# Designing a nanobody against a putative quinol monooxygenase

The target is a putative quinol monooxygenase from Plasticicumulans sp.

Target sequence: MLTVIARIEARPEFAACLKQAMLALLAPTRAEPGCLAYELLESSDDPALIFFHERWADRDALEAHWQSAHLLAYRDATKGWIDRRELTVLRPVEP

Starting nanobody, numbered sequentially: QVQLQESGGGLVQTGGSLRLSCKASGRTFNLVTMAWSRQAPGKQREFVASIDVSDGTTYYSGSVKGRFTVSRDNAKETVYLQMNDLKPEDSAVYYCAAIELDPGGTVLKLYRYWGRGTQVTVSS

Co-folded model of the target and the binder:
């Protein structure tokens, strides 16, 4: 099981547009094999700071997601709307 | 198409205030954002402030945050920029902008419209 945190700093002019495009990702991503959770979150203090919080069954599911038509189309459409993107892939720390 | 008409520019002294207006007309029902940008002579156009048409969320550049307030009258399709504590570096042509998302087919299309601009001059 993998957790992914994607931190996105929107260009403020495009933040509303970006959130609309991000919302459109939710349904097709949640339907992917191995998607356990897919949440869109924004900072309570800075609405241009937006996060995806994701859980994937395994690395194969996550890599299939990175090749999905809906994600690739999203990245192409929003290419100029984002100042910075940081992605962190995490696994649980076991006791 | 969307047409934008700015008004409210002028000459003001340092520390003063101005309120800009921008009326949107035409096919406005797909607008997502209304925004203000500015351009001083010899400089690139820079973002000032914007407002999300659907929920009223506002965004500001760091240089104007706390001094400027963007707002929108949904019924009149008008966006305002209240500018307080004006400084000489705020002098510029202020442009209204609008952003439309067309969800056509499988590809999002973004259309951006610009007004003609209104001059703001802050004297020292």
């Amino acid at each position: 099981m993998l957790t992914v945190i994607a931190r996105i700093e929107a260009r403020p002019e495009f933040a509303a547009c970006l959130k609309q495009a991000m919302l459109a990702l939710l349904a097709p991503t949640r339907a992917e094999p191995g998607c356990l959770a897919y949440e869109l979150l924004e900072s309570s203090d800075d609405p241009a700071l937006i996060f995806f919080h994701e859980r994937w069954a395994d690395r194969d599911a996550l890599e299939a997601h990175w090749q999905s038509a809906h994600l690739l189309a999203y990245r192409d459409a929003t290419k100029g709307w984002i100042d910075r993107r940081e992605l962190t892939v995490l696994r649980p720390v076991e006791p | 198409q969307v047409q934008l008409q700015e008004s409210g520019g002028g000459l003001v002294q340092t520390g003063g205030s101005l309120r800009l207006s921008c009326k949107a007309s035409g096919r406005t029902f797909n607008l997502v954002t209304m925004a203000w940008s500015r351009q001083a002579p010899g400089k690139q156009r820079e973002f000032v402030a914007s407002i999300d048409v659907s929920d009223g969320t506002t965004y500001y550049s760091g240089s104007v945050k706390g001094r400027f307030t963007v707002s929108r009258d949904n019924a009149k399709e008008t966006v305002y920029l209240q500018m307080n504590d004006l400084k000489p570096e705020d002098s510029a042509v202020y442009y209204c902008a609008a952003i439309e998302l067309d969800p056509g087919g499988t590809v999002l299309k973004l259309y951006r419209y610009w007004g003609r601009g209104t001059q703001v001059t802050v004297s020292s």

Every structure and outcome here is computed rather than measured, with each effect judged by comparing predicted interfaces.

## Step 1

Problem: In the binder's CDR3 loop, Leu101 rests on target Cys17, Gln20 and Trp81, and Leu108 on target Ala21. Is there any binding benefit from p.Leu101Gly/p.Leu108Asn?

Solution: None. The pair is a large predicted liability, so the starting nanobody remains the working design. No reliable binding pose emerges, probably because both mutations remove hydrophobic packing.

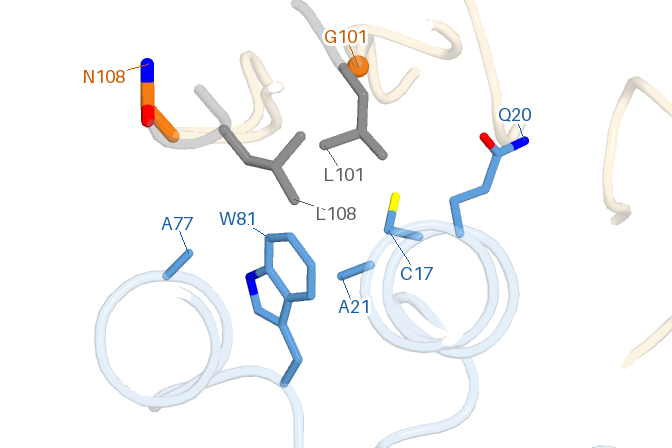
Mutations p.Leu101Gly/p.Leu108Asn overlaid on the earlier pose, with old side chains gray, new ones orange, and target residues including Cys17, Ala21 and Trp81 blue. Throughout, dashed lines are the polar contacts of just the one model drawn; some don't hold up in repeat predictions, and the text doesn't count them.

## Step 2

Problem: Binder Leu110 lies against target Phe14 and Trp81. With p.Leu110Phe, is binding tightened or loosened?

Solution: Loosened, by the look of the prediction. The ring keeps target Trp81 but trades Phe14 for Cys17 and Ala21, while binder Leu101 loses Trp81. Leucine's shape seems to fit better.

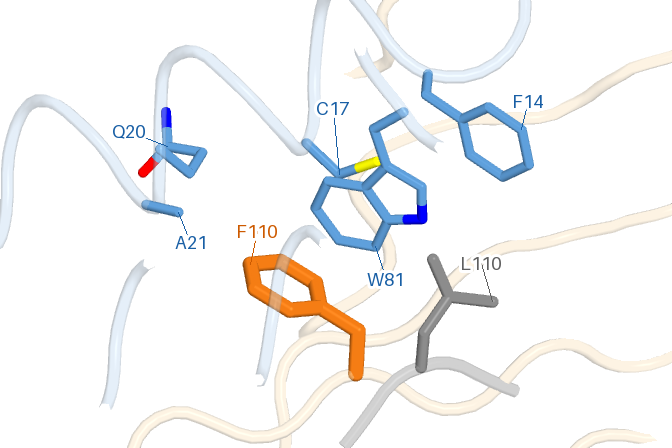
Mutation p.Leu110Phe beside target Phe14, Cys17, Ala21 and Trp81.

## Step 3

Problem: Binder Thr57 touches target Pro47, and binder Leu101 meets Cys17, Gln20 and Trp81. In the model, does p.Thr57Asp/p.Leu101Lys tighten or loosen the complex?

Solution: It greatly loosens the modelled complex, leaving no dependable pose. Placing charges against largely nonpolar surfaces is probably costly, though either mutation could be responsible.

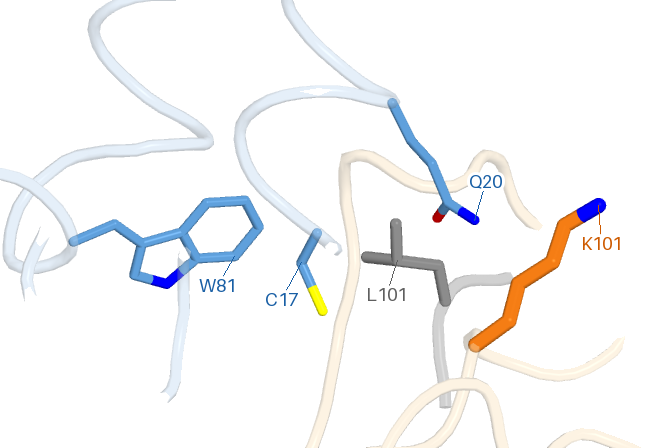
Mutation p.Leu101Lys with target Cys17, Gln20 and Trp81.

## Step 4

Problem: Binder Val32 contacts target Ala16 and Cys17, while binder Ser50 grazes Pro12 and Glu13. In CDR2, Tyr59 covers target Pro12, Ala15, Pro47 and Ala48 and hydrogen-bonds to Lys19. Does p.Val32Leu/p.Ser50Met/p.Tyr59Thr improve binding?

Solution: No, it is a large predicted regression. The binder cannot be placed with confidence. Losing the tyrosine's broad ring is a plausible cause, but the two enlarged side chains may contribute.

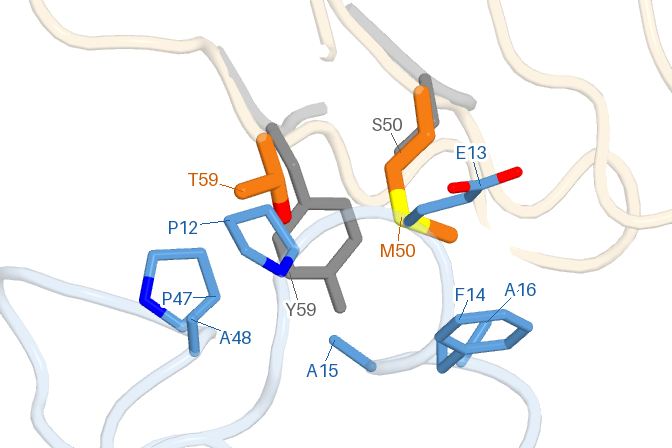
Mutations p.Ser50Met/p.Tyr59Thr overlaid on the earlier pose near target Pro12, Glu13 and Pro47.

## Step 5

Problem: Asp102 and Pro103 in CDR3 make no lasting contact with the target. Would p.Asp102Arg/p.Pro103Ile help or hurt the interaction?

Solution: Help, according to the prediction, and both join the working design. Ile103 reaches target Ala24, binder Thr106 gains target Ala69, and Arg102 finds no steady partner. Added packing or a loop freed from proline's constraint may explain the gain, although neither mutation is tested alone.

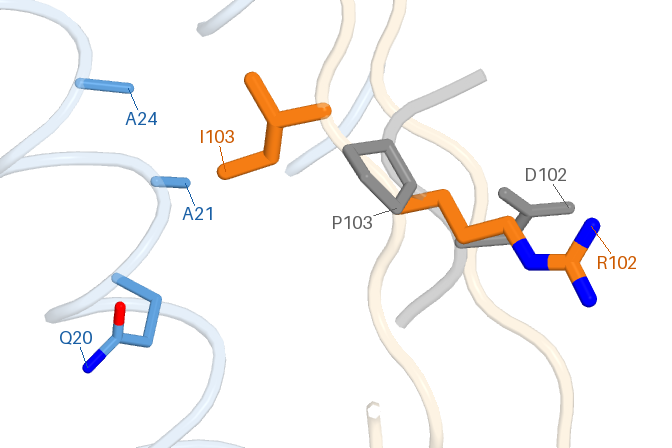
Mutations p.Asp102Arg/p.Pro103Ile with target Gln20, Ala21 and Ala24.

## Step 6

Problem: Binder Leu108 now touches target Ala21 and Ala77. True or false: p.Leu108Phe would outperform the working design.

Solution: True, it is predicted to bind better and is carried forward. Phe108 keeps both alanines and adds target Ala73 and Tyr74; binder Thr106 also reaches Ala73. The small alanines on these helices probably leave room for a broad ring.

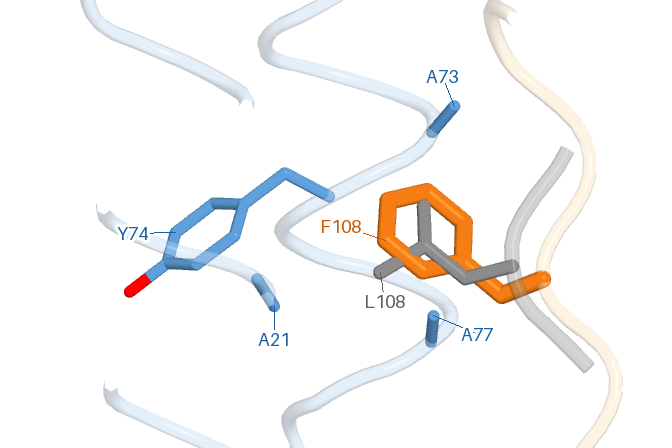
Mutation p.Leu108Phe among target Ala21, Ala73, Tyr74 and Ala77.

## Step 7

Problem: Binder Ser50 skims target Pro12 and Glu13, binder Thr57 meets Pro47, and binder Thr106 meets Ala69 and Ala73. Does p.Ser50Met/p.Thr57Val/p.Thr106Phe bring any binding benefit?

Solution: None; it is a major liability in the model. Met50 remains peripheral and Val57 keeps Pro47, but Phe106 shifts to target Pro28 and His70. Binder Arg112 also loses a salt bridge to target Glu13. The ring may be too bulky at 106, though its effect is not isolated.

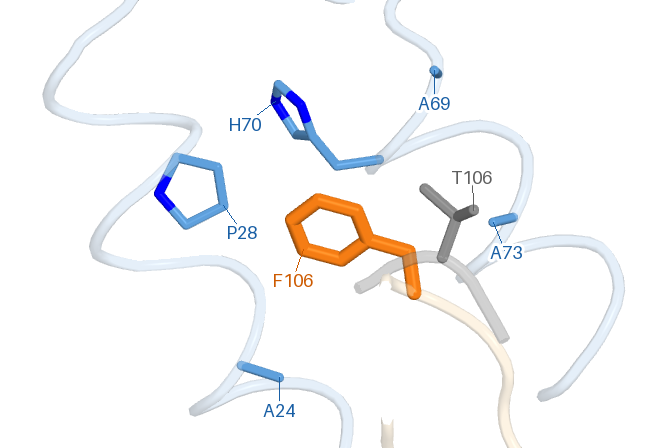
Mutation p.Thr106Phe with target Pro28, Ala69, His70 and Ala73.

## Step 8

Problem: Binder Leu110 still sits against target Phe14 and Trp81. With p.Leu110Pro, is binding tightened or loosened?

Solution: Loosened, as modelled. Pro110 retains only Trp81, and neighbouring contacts shift. Binder Ile103 loses target Ala24, binder Thr106 loses Ala69, binder Phe108 trades Ala73 for Ala24, and binder Leu101 gains Gln20. Proline probably both shortens the reach and reshapes the loop.

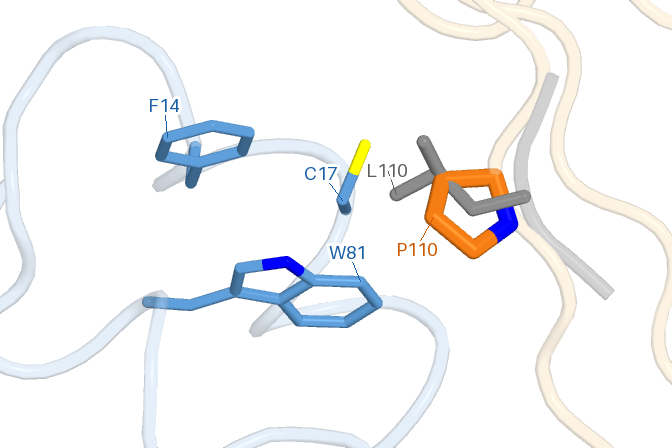
Mutation p.Leu110Pro near target Phe14, Cys17 and Trp81.

## Step 9

Problem: Binder Gly104 has no steady partner, while Thr106 touches target Ala69 and Ala73. Does p.Gly104Ser/p.Thr106Leu tighten or loosen the modelled complex?

Solution: Neither; predicted binding is about the same, so the working design stands. Ser104 stays unengaged, and Leu106 adds target His70 without evident benefit.

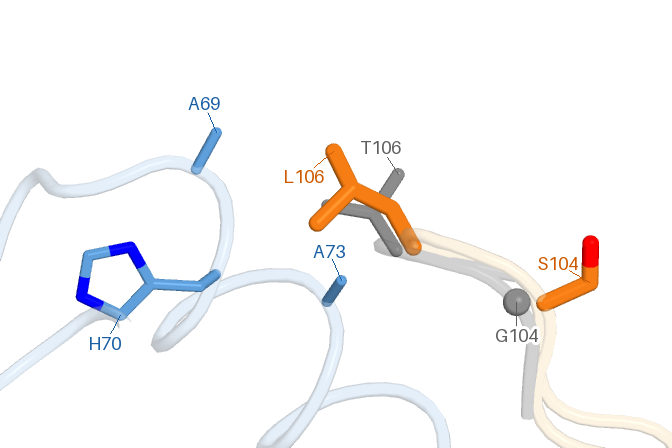
Mutations p.Gly104Ser/p.Thr106Leu with target Ala69, His70 and Ala73.

## Step 10

Problem: Starting again from binder Thr106 on target Ala69 and Ala73, does p.Thr106Leu alone improve binding?

Solution: No; predicted binding is neither better nor worse, and threonine stays. Leucine again adds target His70, so the serine was probably not masking a gain. An extra contact need not strengthen an interface.

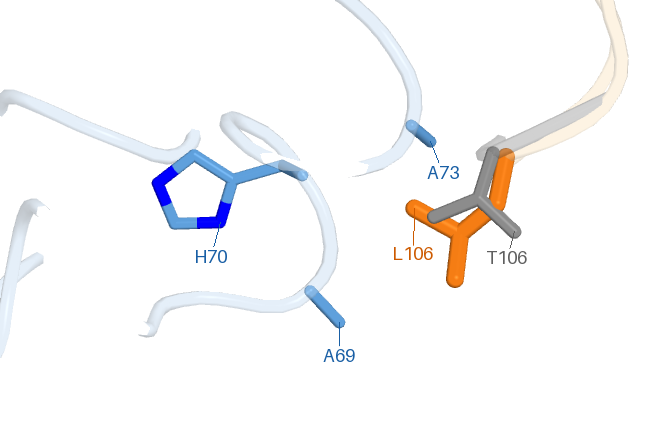
Mutation p.Thr106Leu beside target Ala69, His70 and Ala73.

## Step 11

Problem: Binder Asp52 touches target Ala16, and binder Tyr59 hydrogen-bonds to target Lys19 from its proline and alanine patch. Would p.Asp52Thr/p.Tyr59Phe help or hurt?

Solution: Hurt, the model suggests. Both positions keep their packing, but the hydrogen bond disappears, as does binder Arg112's salt bridge. Target Lys19 may favor the hydroxyl, the nearby negative charge, or both.

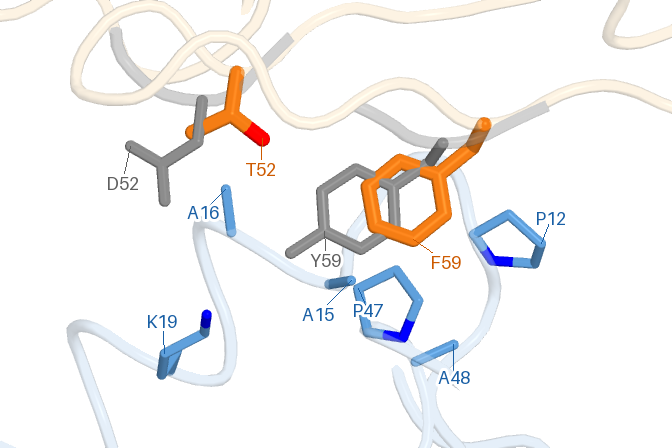
Mutations p.Asp52Thr/p.Tyr59Phe with target Pro12, Ala16, Lys19 and Pro47.

## Step 12

Problem: Binder Asp52 meets target Ala16, binder Leu110 meets Phe14 and Trp81, and binder Arg112 pairs with Glu13. True or false: p.Asp52Tyr/p.Leu110Phe/p.Arg112Trp would outperform the working design.

Solution: False, it is expected to underperform badly, with no convincing pose. Phe110 was already unfavorable alone, and two more large rings may compound the poor fit.

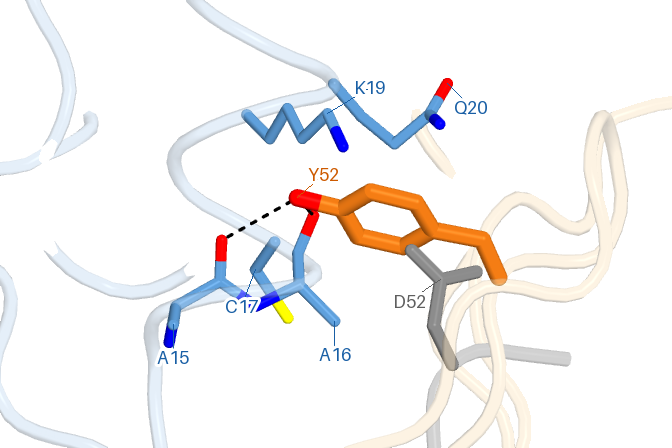
Mutation p.Asp52Tyr near target Ala16, Lys19 and Gln20.

## Step 13

Problem: Binder Asp52 rests on target Ala16. Is there any binding benefit from p.Asp52Lys?

Solution: None. It is a predicted liability. Lys52 keeps Ala16 but sits close to target Lys19, and binder Ile99 loses target Phe14. Repulsion between the two positive charges is a likely cause.

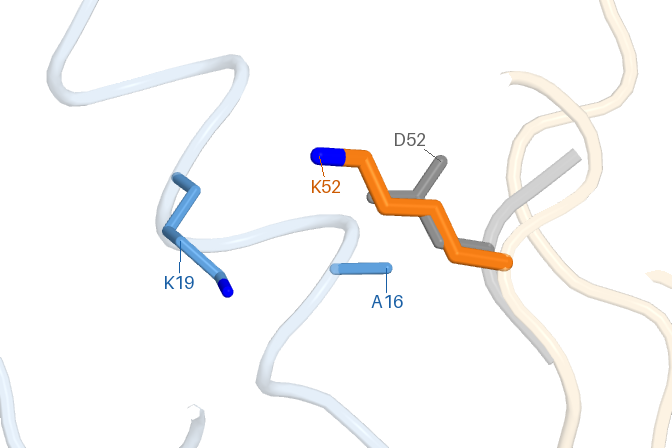
Mutation p.Asp52Lys with target Ala16 and Lys19.

## Step 14

Problem: Binder Thr33 brushes target Glu13, Ala16 and Cys17. Binder Tyr59 holds the target's proline and alanine patch and Lys19, and binder Leu110 meets Phe14 and Trp81. With p.Thr33Met/p.Tyr59Val/p.Leu110Trp, is binding tightened or loosened?

Solution: Greatly loosened, by the look of the model. Val59 keeps only target Pro12 and Pro47, and binder Val32, Leu101 and Thr106 lose target Ala16, Cys17 and Ala73, respectively. Yet Met33 settles on target Glu13 and Ala16, Trp110 adds a hydrogen bond to target Ala77's backbone, and binder Asp52 pairs with Lys19. Losing the tyrosine may outweigh such gains, though the mutations cannot be separated.

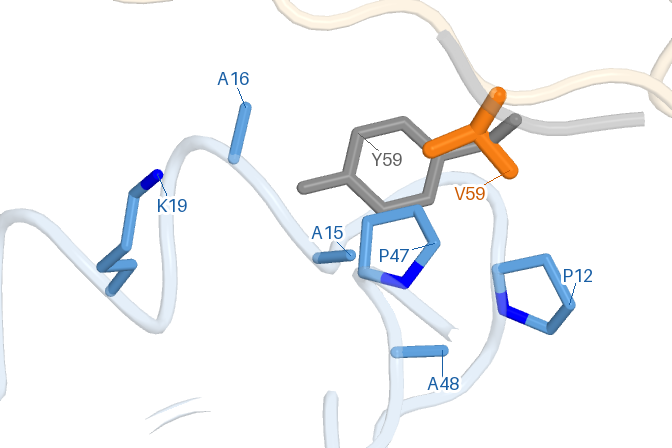
Mutation p.Tyr59Val with target Pro12, Ala15, Lys19, Pro47 and Ala48.

## Step 15

Problem: Binder Ile99 touches target Phe14 and Cys17, binder Thr106 touches Ala69 and Ala73, and binder Phe108 covers Ala21, Ala73, Tyr74 and Ala77. In the model, does p.Ile99Phe/p.Thr106Leu/p.Phe108Tyr tighten or loosen the complex?

Solution: It tightens the modelled complex, and all three enter the working design. Phe99 adds target Glu13, Leu106 adds target His70, and Tyr108 keeps the same partners. Binder Arg112's salt bridge is lost, so it appears dispensable. Since Leu106 alone was neutral, the ring at 99 or the hydroxyl at 108 may matter more, but neither is isolated.

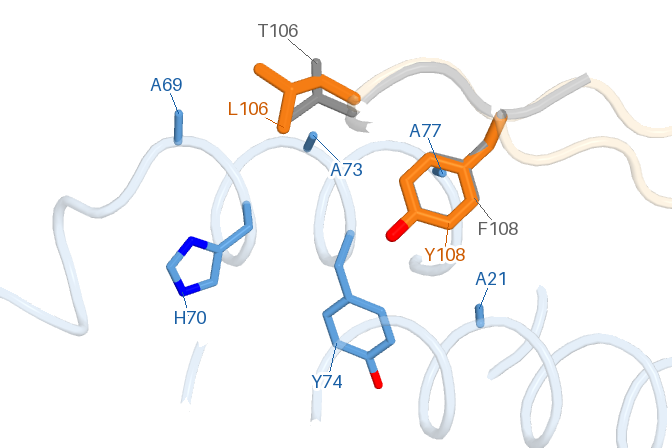
Mutations p.Thr106Leu/p.Phe108Tyr among target Ala21, His70, Ala73 and Tyr74.

## Step 16

Problem: Binder Thr33 lightly contacts target Glu13, Ala16 and Cys17, while binder Leu106 lies on Ala69, His70 and Ala73. Does p.Thr33Lys/p.Leu106Thr represent an improvement?

Solution: No, a large predicted regression. Lys33 touches Ala16 and hydrogen-bonds to Glu13's backbone, while Thr106 gives up His70. Binder Phe99 loses target Glu13 and Phe14, and binder Leu110 also loses Phe14. Threonine and leucine tied earlier at 106, so the long lysine probably disturbs the neighbouring packing.

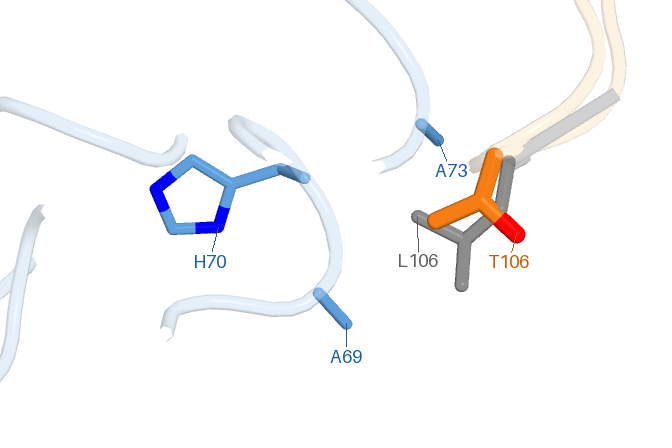
Mutation p.Leu106Thr beside target Ala69, His70 and Ala73.

## The final design

The best design comes from step 15 and is predicted to bind far better than the start. Relative to that start, it carries p.Ile99Phe/p.Asp102Arg/p.Pro103Ile/p.Thr106Leu/p.Leu108Tyr.

Final sequence: QVQLQESGGGLVQTGGSLRLSCKASGRTFNLVTMAWSRQAPGKQREFVASIDVSDGTTYYSGSVKGRFTVSRDNAKETVYLQMNDLKPEDSAVYYCAAFELRIGGLVYKLYRYWGRGTQVTVSS

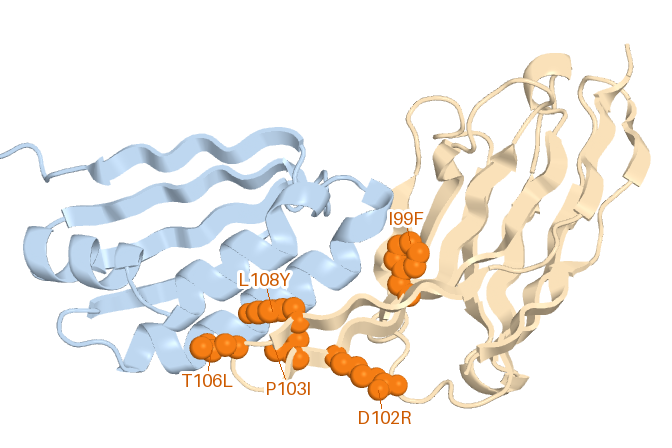
The whole final complex, with the target pale blue, the binder pale orange and side chains that differ from the start as orange spheres.

## What this target wants

The predictions favor a hydrophobic CDR3 face spread across the target's helices. The clearest preference is an aromatic ring at binder 108, over target Ala21, Ala73, Tyr74 and Ala77. Binder Phe99 near target Phe14 and binder Ile103 on target Ala24 each belong to a favorable combination. Leucine is the best residue tried at binder 110, against target Phe14 and Trp81, and seems worth keeping at 101. Position 106 accepts threonine or leucine.

In CDR2, the predictions favor keeping Tyr59, with its ring on target Pro12 and Pro47 and its hydrogen bond to Lys19, and Asp52 nearby.

They disfavor lysine at binder 52 and phenylalanine or proline at 110. With less certainty, because these came in combinations, they also warn against shrinking Tyr59, replacing Leu101 with glycine or lysine, and placing long side chains at 33 or phenylalanine at 106.